Interviewer: The starting design is a 92-residue minibinder against the DNA mismatch repair protein MutT from Mycoplasmopsis felis.

The target, possibly one domain of the protein, is: MEDVFFEGQNGTKFKYRVSIIIKNKNKILIASDPWSNYWYLPGGKVNLSESINNAIKRELKEELDLDVKLIKKHWLVESSFFNEFNKKQYHELSIIASVIPKNKEIFEKQEIITNINGHKLTLKWININELNQINFHPKFLVSKLKRKLPENVEVFTDFN

The binder is: HYEPTDDQLRRVRRLLRALLAAQAAGDRARIRSLVEGMSFEDLGILLRMAAQKYAKIKGTEEPVFYDPVSDYSPEERVMMMEVGLTFLARPQ

Predicted starting complex, target first:
């Protein structure tokens, strides 16, 4: 499988990903890994010739063995950031969507640990009102998740 | 937050000592060999330690790494560890 990837003449990398909101009442599922210093929404890179809905279904099936019955898209996030360690500039598009799972078993575990292709991931449920007490990204979602999610896709720009 | 086990911390500390010795000797082939031979989890812990040290030196928040270690090329992983060692080699 080949993800969407481009590198420009000056070495800038382009990324395209989905990020997935899964709610259980007033809680959401968040993820972290051994090298990150922050929590984030589960998701992953979009593959070439893959629709957003199929990327969401694939990522959730691969990481959580989770089937979904509804997908709603809420944000397109455009961002640019510099990685000091590989000295590369990034240009990223990210779709943030919410899903309704078919499987209720995911709600029964407070913490889930996965290890897929050497990538260890820890997932846990957190109360949305507690997101401001942890290092969660993207930051703009902390307040937005407390309110009704947009009915239509909104663009958010994070260039710095 | 990820919390390494005592066994992981011991292994990572041994790797760091070997990496710092190789850096001090200018032995880039040894650095490459160590990076290529370690698990992605151990490399991730080392890079996070480097990010923490970077933040202390610069007086900033820790840099955020938006990709898992496995998404970088082998050459990028070696370069990232080399950059990280410049921060980890500094005294507290």
């Amino acid at each position: 499988m080949e993800d969407v990837f481009f590198e420009g003449q000056n070495g800038t990398k382009f990324k395209y990903r989905v990020s997935i909101i899964i709610k259980n009442k007033n809680k959401i599922l968040i993820a972290s890994d051994p090298w990150s210093n922050y929590w984030y929404l589960p998701g992953g890179k979009v593959n070439l010739s893959e629709s957003i809905n199929n990327a969401i279904k694939r990522e959730l099936k691969e990481e959580l063995d989770l089937d979904v019955k509804l997908i709603k898209k809420h944000w397109l996030v455009e961002s640019s950031f510099f990685n000091e360690f590989n000295k590369k500039q990034y240009h990223e598009l990210s779709i943030i969507a919410s899903v309704i799972p078919k499987n209720k078993e995911i709600f029964e575990k407070q913490e889930i640990i996965t290890n897929i292709n050497g990538h260890k991931l820890t997932l846990k449920w957190i109360n949305i009102n507690e997101l401001n007490q942890i290092n969660f990204h993207p930051k703009f979602l902390v307040s937005k998740l407390k309110r009704k999610l947009p009915e239509n896709v909104e663009v958010f720009t994070d260039f710095n | 937050h990820y919390e390494p086990t005592d066994d992981q911390l011991r292994r990572v500390r041994r790797l760091l000592r070997a990496l710092l010795a190789a850096q001090a000797a200018g032995d880039r082939a040894r650095i490459r060999s160590l990076v290529e031979g370690m698990s992605f989890e151990d490399l991730g812990i080392l890079l996070r330690m480097a990010a923490q040290k970077y933040a202390k030196i610069k007086g900033t928040e820790e840099p955020v790494f938006y990709d898992p270690v496995s998404d970088y090329s082998p050459e990028e992983r070696v370069m990232m560890m080399e950059v990280g060692l410049t921060f980890l080699a500094r005294p507290q």

How does it sit?

Designer: All structures and binding outcomes here come from computation, not measurement. Binder helices 3 and 4 and the loop between them gather around the target's W35 and F85, while acidic side chains pair with target lysines. Each mutant is compared with the reference, the best design so far.

Interviewer: Binder E41, in helix 3, rests against target P34 and forms a salt bridge with K120. Is E41I worth it?

Designer: Not for binding; little change is expected, so the reference stays. Isoleucine only grazes target G118 and K120, which suggests the salt bridge contributes little.

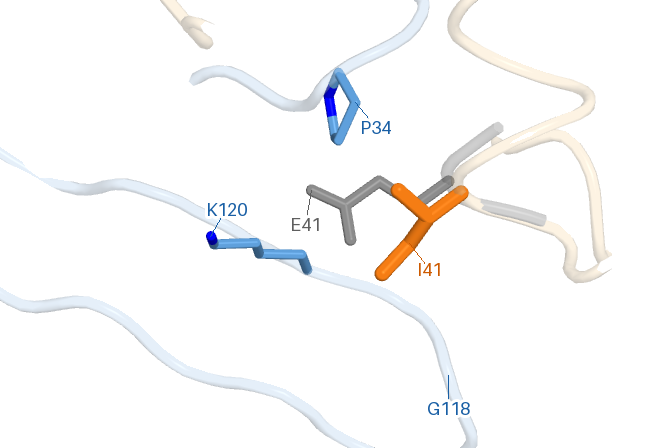
E41I beside target P34, G118 and K120, with the old side chain gray, the new one orange and target residues blue. The close-ups each come from a single predicted structure, whose polar contacts are dashed; a bond that most other predictions lack is treated as absent in the text.

Interviewer: Binder loop residue D67 pairs with target K15 and bonds through its backbone to W35. In helix 4, V83 and F87 lie against target F85. Are D67E, V83Y and F87G favorable together?

Designer: No, they are predicted to be unfavorable. The mutant cannot be placed reliably, so contacts cannot show which edit is responsible.

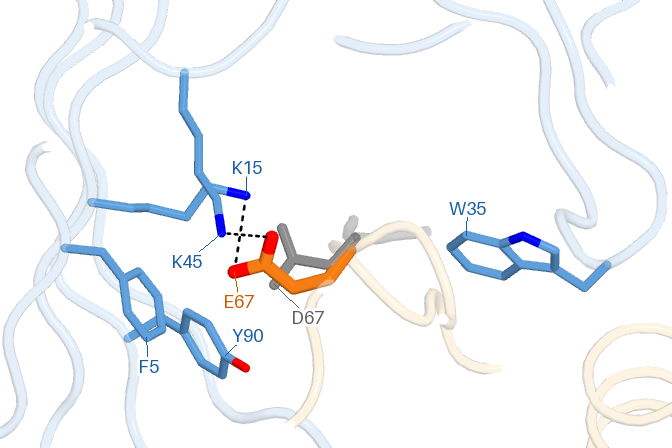
D67E with target F5, K15, W35, K45 and Y90.

Interviewer: Binder R48, in helix 3, hydrogen-bonds to the target's S36 backbone and touches N37, while loop residue S70 skims target H119. Would R48A with S70P strengthen the grip?

Designer: No, the modelled grip is far weaker, with no dependable pose. Losing arginine's hydrogen bond or stiffening the loop with proline could each be to blame.

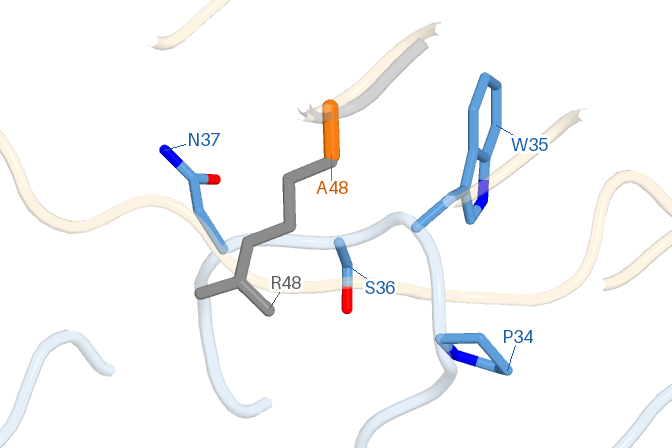
R48A, laid onto the earlier design's pose, with target P34, W35, S36 and N37.

Interviewer: In helix 4, binder E76 pairs with target K13 and hydrogen-bonds to N86. Say whether E76N raises binding.

Designer: It doesn't; it lowers predicted binding. The new contacts are uncertain, but a negative charge probably suits this lysine-rich patch.

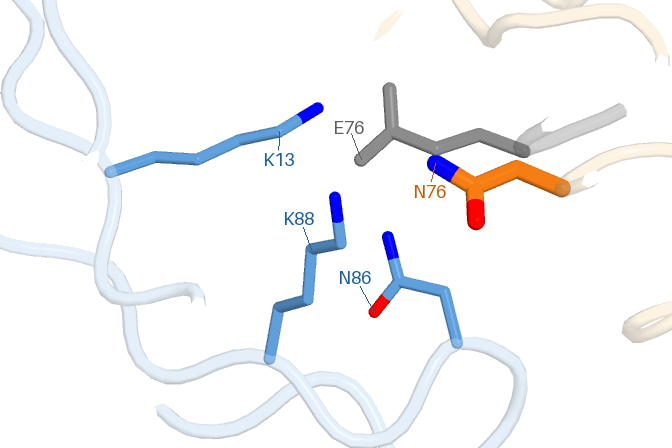
E76N with target K13, N86 and K88.

Interviewer: Binder loop residue F65 nestles against target W35, N83 and F85, and its backbone bonds to Y38. What does F65Y do to affinity?

Designer: It raises predicted affinity, and this mutant becomes the reference. Tyrosine keeps the same contacts, so they don't explain the gain. Changes elsewhere may help: binder D67 adds a salt bridge to target K45, though it loses its bond to W35, and binder V83 reaches target K87.

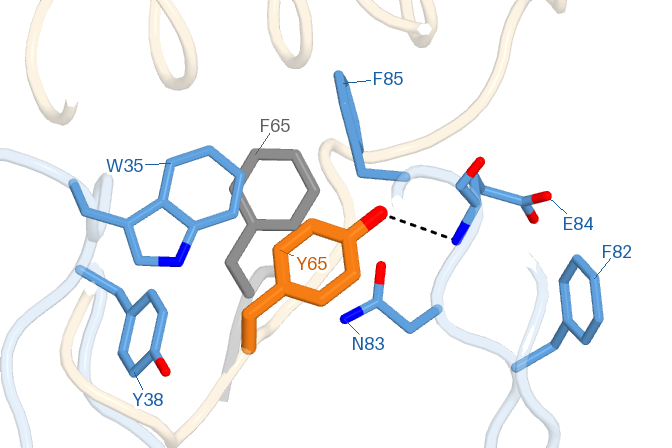
F65Y with target W35, Y38, N83 and F85.

Interviewer: Binder D67 now pairs with both K15 and K45 of the target. Is D67T worth making?

Designer: Probably not; binding is predicted to fall. Threonine hydrogen-bonds to target K15 and regains the backbone bond to W35, but both salt bridges go. A neutral group seems a poor substitute between two lysines.

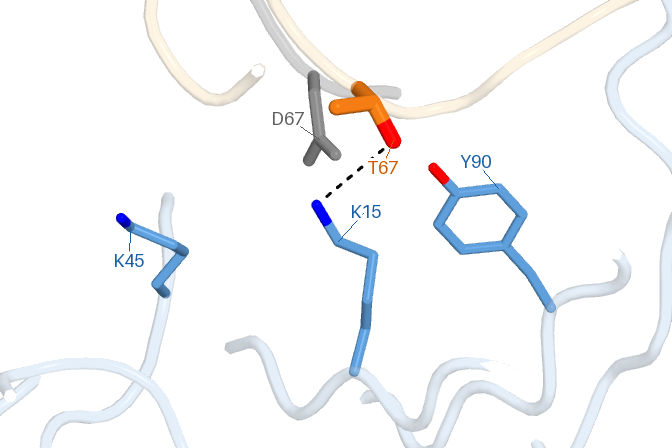
D67T with target K15, K45 and Y90.

Interviewer: In the binder loop, Y66 leans on target F81, while binder E76 still engages target K13 and N86. Is Y66G with E76D favorable?

Designer: Yes, the prediction is favorable, and both edits join the reference. The G66 backbone hydrogen-bonds to target R17 and Y38, and D76 touches target N86 and pairs with K88. Glycine may let the loop settle closer while aspartate preserves the charge, but their contributions can't be separated.

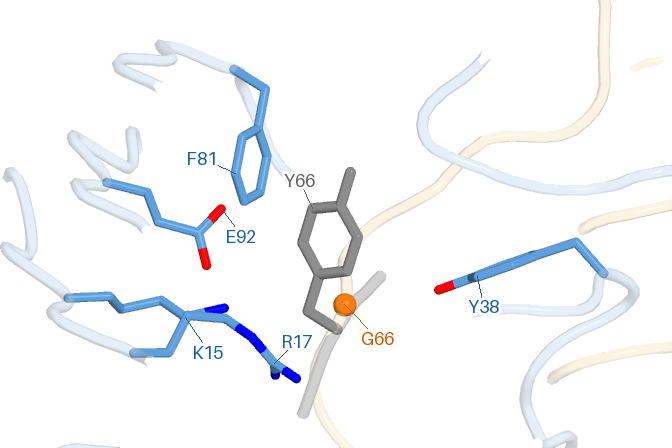
Y66G with target R17, Y38 and F81.

Interviewer: Binder G84, in helix 4, only brushes target F85. Would G84A tighten the grip?

Designer: No, it greatly weakens the predicted grip. Alanine presses against target F85, while binder Y54 loses that ring and binder A51 loses target W35. Even a methyl group may crowd F85 enough to disturb the surrounding fit.

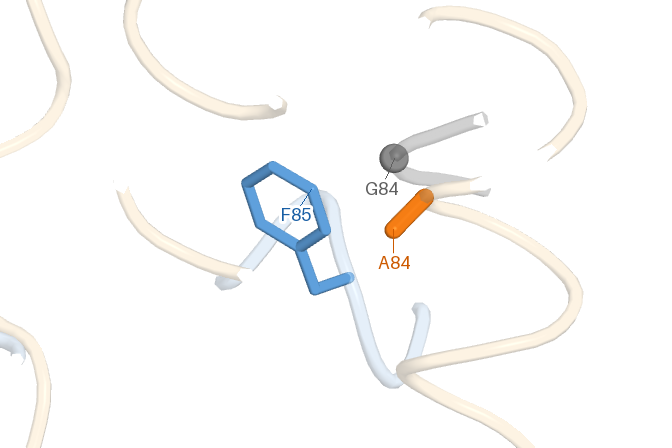
G84A with target F85.

Interviewer: Binder Y65 contacts target W35, F81, N83 and F85, with hydrogen bonds to K15 and E84. In helix 4, M80 meets target W35, F85 and N86. Say whether Y65N with M80Y raises binding.

Designer: It doesn't; computed binding drops sharply, and no trustworthy pose emerges. Removing a ring at one site or adding a rigid one at the other could spoil the hydrophobic fit.

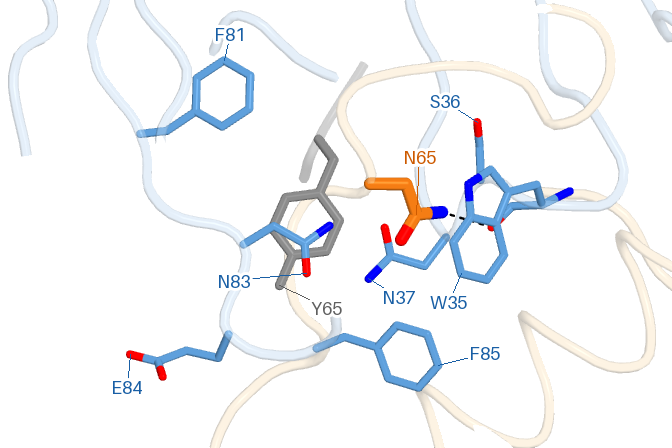
Y65N with target W35, F81, N83, E84 and F85.

Interviewer: Binder A51, in helix 3, touches target W35 and F85, loop residue E62 hydrogen-bonds to target N37, and binder G84 skims F85. What do A51L, E62A and G84N do to affinity?

Designer: They greatly reduce predicted affinity and leave the placement uncertain. Crowding at binder position 84 would fit the alanine result, although the other edits may contribute.

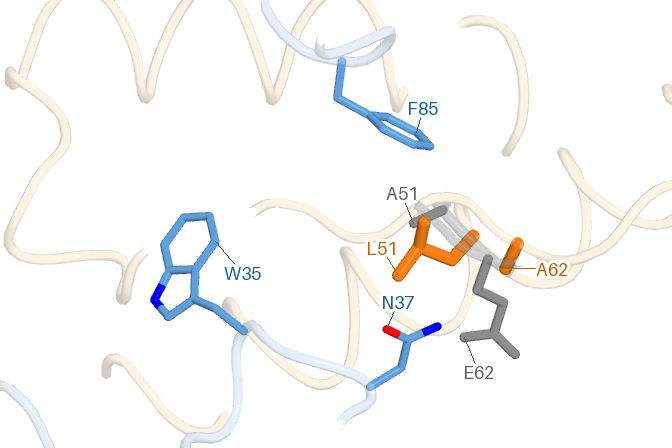
A51L and E62A with target W35, N37 and F85.

Interviewer: Near the binder's N-terminus, Y2 lies against target D33, P34 and K120. Binder A51 still meets W35 and F85, and loop residue D71 pairs with target K45. Are Y2K, A51R and D71E worth it?

Designer: Probably not; binding is predicted to fall steeply. K2 trades tyrosine's contacts for target I113. R51 keeps its neighbors and bonds to the target's W35 backbone. E71 retains its salt bridge but approaches target D3. Lost aromatic packing and charge repulsion are plausible causes, though neither is isolated.

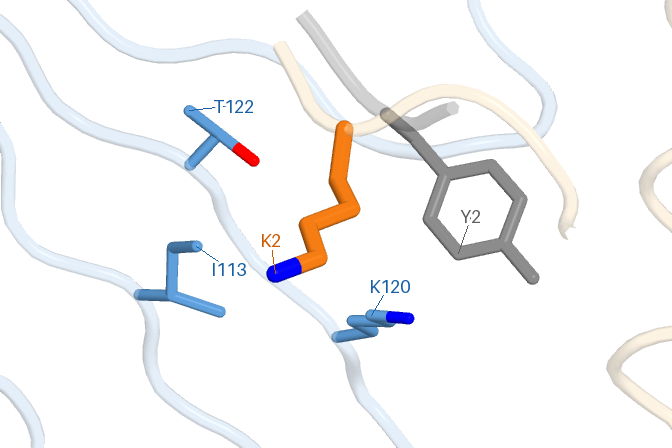
Y2K, with the old binder laid onto the new pose, beside target I113, K120 and T122.

Interviewer: Binder E62 bonds to target N37, and binder D67 to target K15 and W35. Is E62H with D67W favorable?

Designer: No, it is predicted to be strongly unfavorable. H62 moves to target N83, E84 and F85, while binder Y65 loses its packing against W35 and N83. W67 touches target K15, R17 and K45 and bonds to E92, but cannot form a salt bridge. The new contacts apparently don't repay the lost charges and rearranged loop.

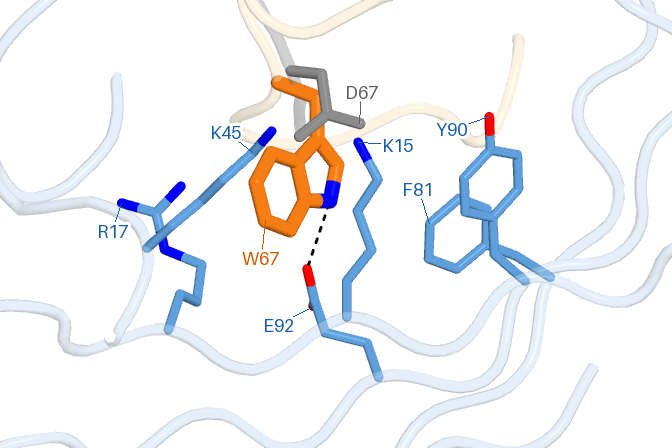
D67W with target K15, R17, K45 and E92.

Interviewer: The binder's first residue, H1, makes only glancing contact with target S32, N37 and W39. Would H1M strengthen the hold?

Designer: No, predicted binding stays roughly where it was, and the reference is unchanged. Methionine settles against target W39, seemingly too little to matter alone.

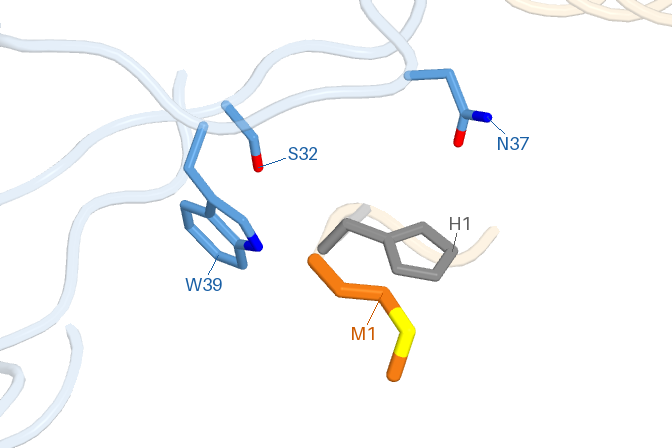
H1M with target S32, N37 and W39.

Interviewer: Binder H1 keeps those light contacts, A51 sits against target W35 and F85, and loop residue V69 also touches W35. Say whether H1M, A51K and V69D together raise binding.

Designer: They do in the prediction, and all three enter the reference. M1 lies along target N37, Y38 and W39. K51 bonds to the target's W35 backbone and touches N37 and F85, while D69 meets target H119. Binder F40 and L43 also gain contact with W35, so a better fit around that tryptophan may explain the gain. Since H1M alone is neutral, at least one other edit seems necessary.

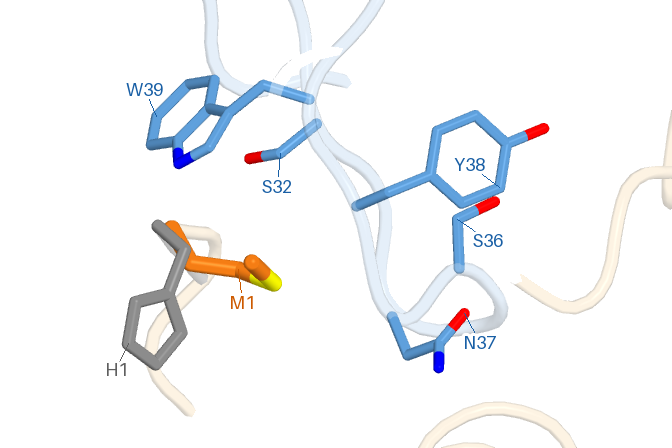
H1M with target N37, Y38 and W39.

Interviewer: Binder A55, in helix 3, hardly reaches target N37. Binder Y65 now rests against target Y38, F81 and H137, hydrogen-bonding to H137 and, through its backbone, N83. What do A55L and Y65M do to affinity?

Designer: They reduce the expected affinity. L55 still only grazes N37, and M65 keeps just F81. Losing tyrosine's ring and hydrogen bonds is the likelier cause, though leucine's effect is not separated.

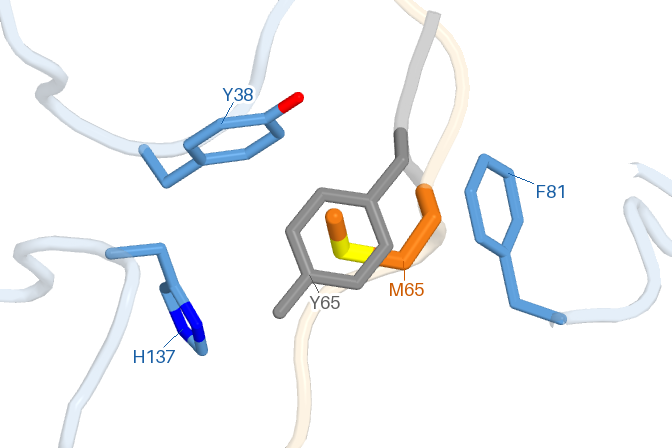
Y65M with target Y38, F81 and H137.

Interviewer: Binder F40, in helix 3, holds target W35 through packing and a backbone hydrogen bond. Is F40Y worth it?

Designer: Probably not; a large loss of binding is predicted. Tyrosine keeps both contacts and adds target H119, so the local picture doesn't explain it. Farther away, binder E62 and V64 lose backbone bonds to target N37, as does binder Y65 to target N83, suggesting a shifted loop.

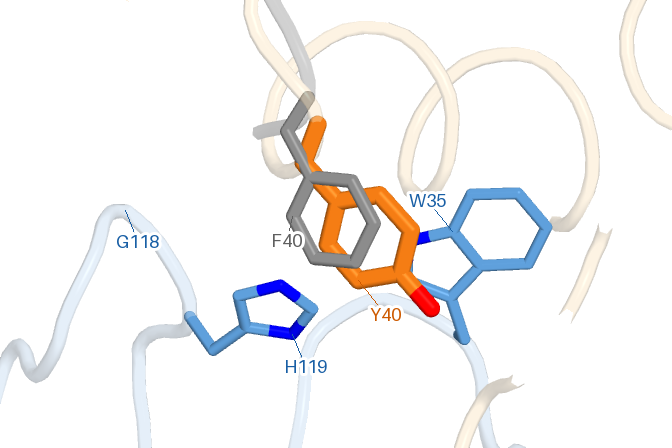
F40Y with target W35, G118 and H119.

Interviewer: Which design comes out best overall?

Designer: The one carrying H1M, A51K, F65Y, Y66G, V69D and E76D. It is predicted to bind far better than the start, with a confidently modelled interface.

Its sequence is: MYEPTDDQLRRVRRLLRALLAAQAAGDRARIRSLVEGMSFEDLGILLRMAKQKYAKIKGTEEPVYGDPDSDYSPEDRVMMMEVGLTFLARPQ

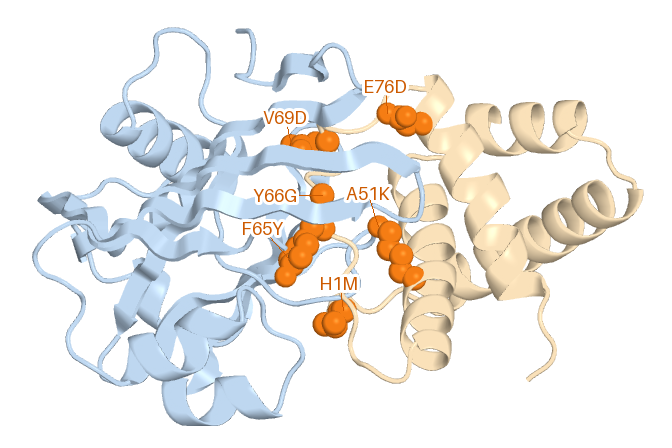
The final complex, with the target pale blue, the binder pale orange and side chains that differ from the start as orange spheres.

Interviewer: What does this target want from a binder?

Designer: The predictions favor hydrophobic cover for target W35, from binder F40, L43, L47 and Y72, and for target F85, from binder Y54, M80, V83 and F87. On the binder, single edits support tyrosine at 65, phenylalanine over tyrosine at 40, glycine at 84, and negative charges at 67 and 76 facing target lysines. Position 41 tolerates losing its salt bridge.

Binder M1, K51, G66, D69 and D76 are favored only in their combinations. Y2 and R48 look worth keeping, though that evidence also comes from combined edits. Above all, the predictions favor designs that avoid neutralizing positions 67 and 76 or adding bulk at 40 and 84.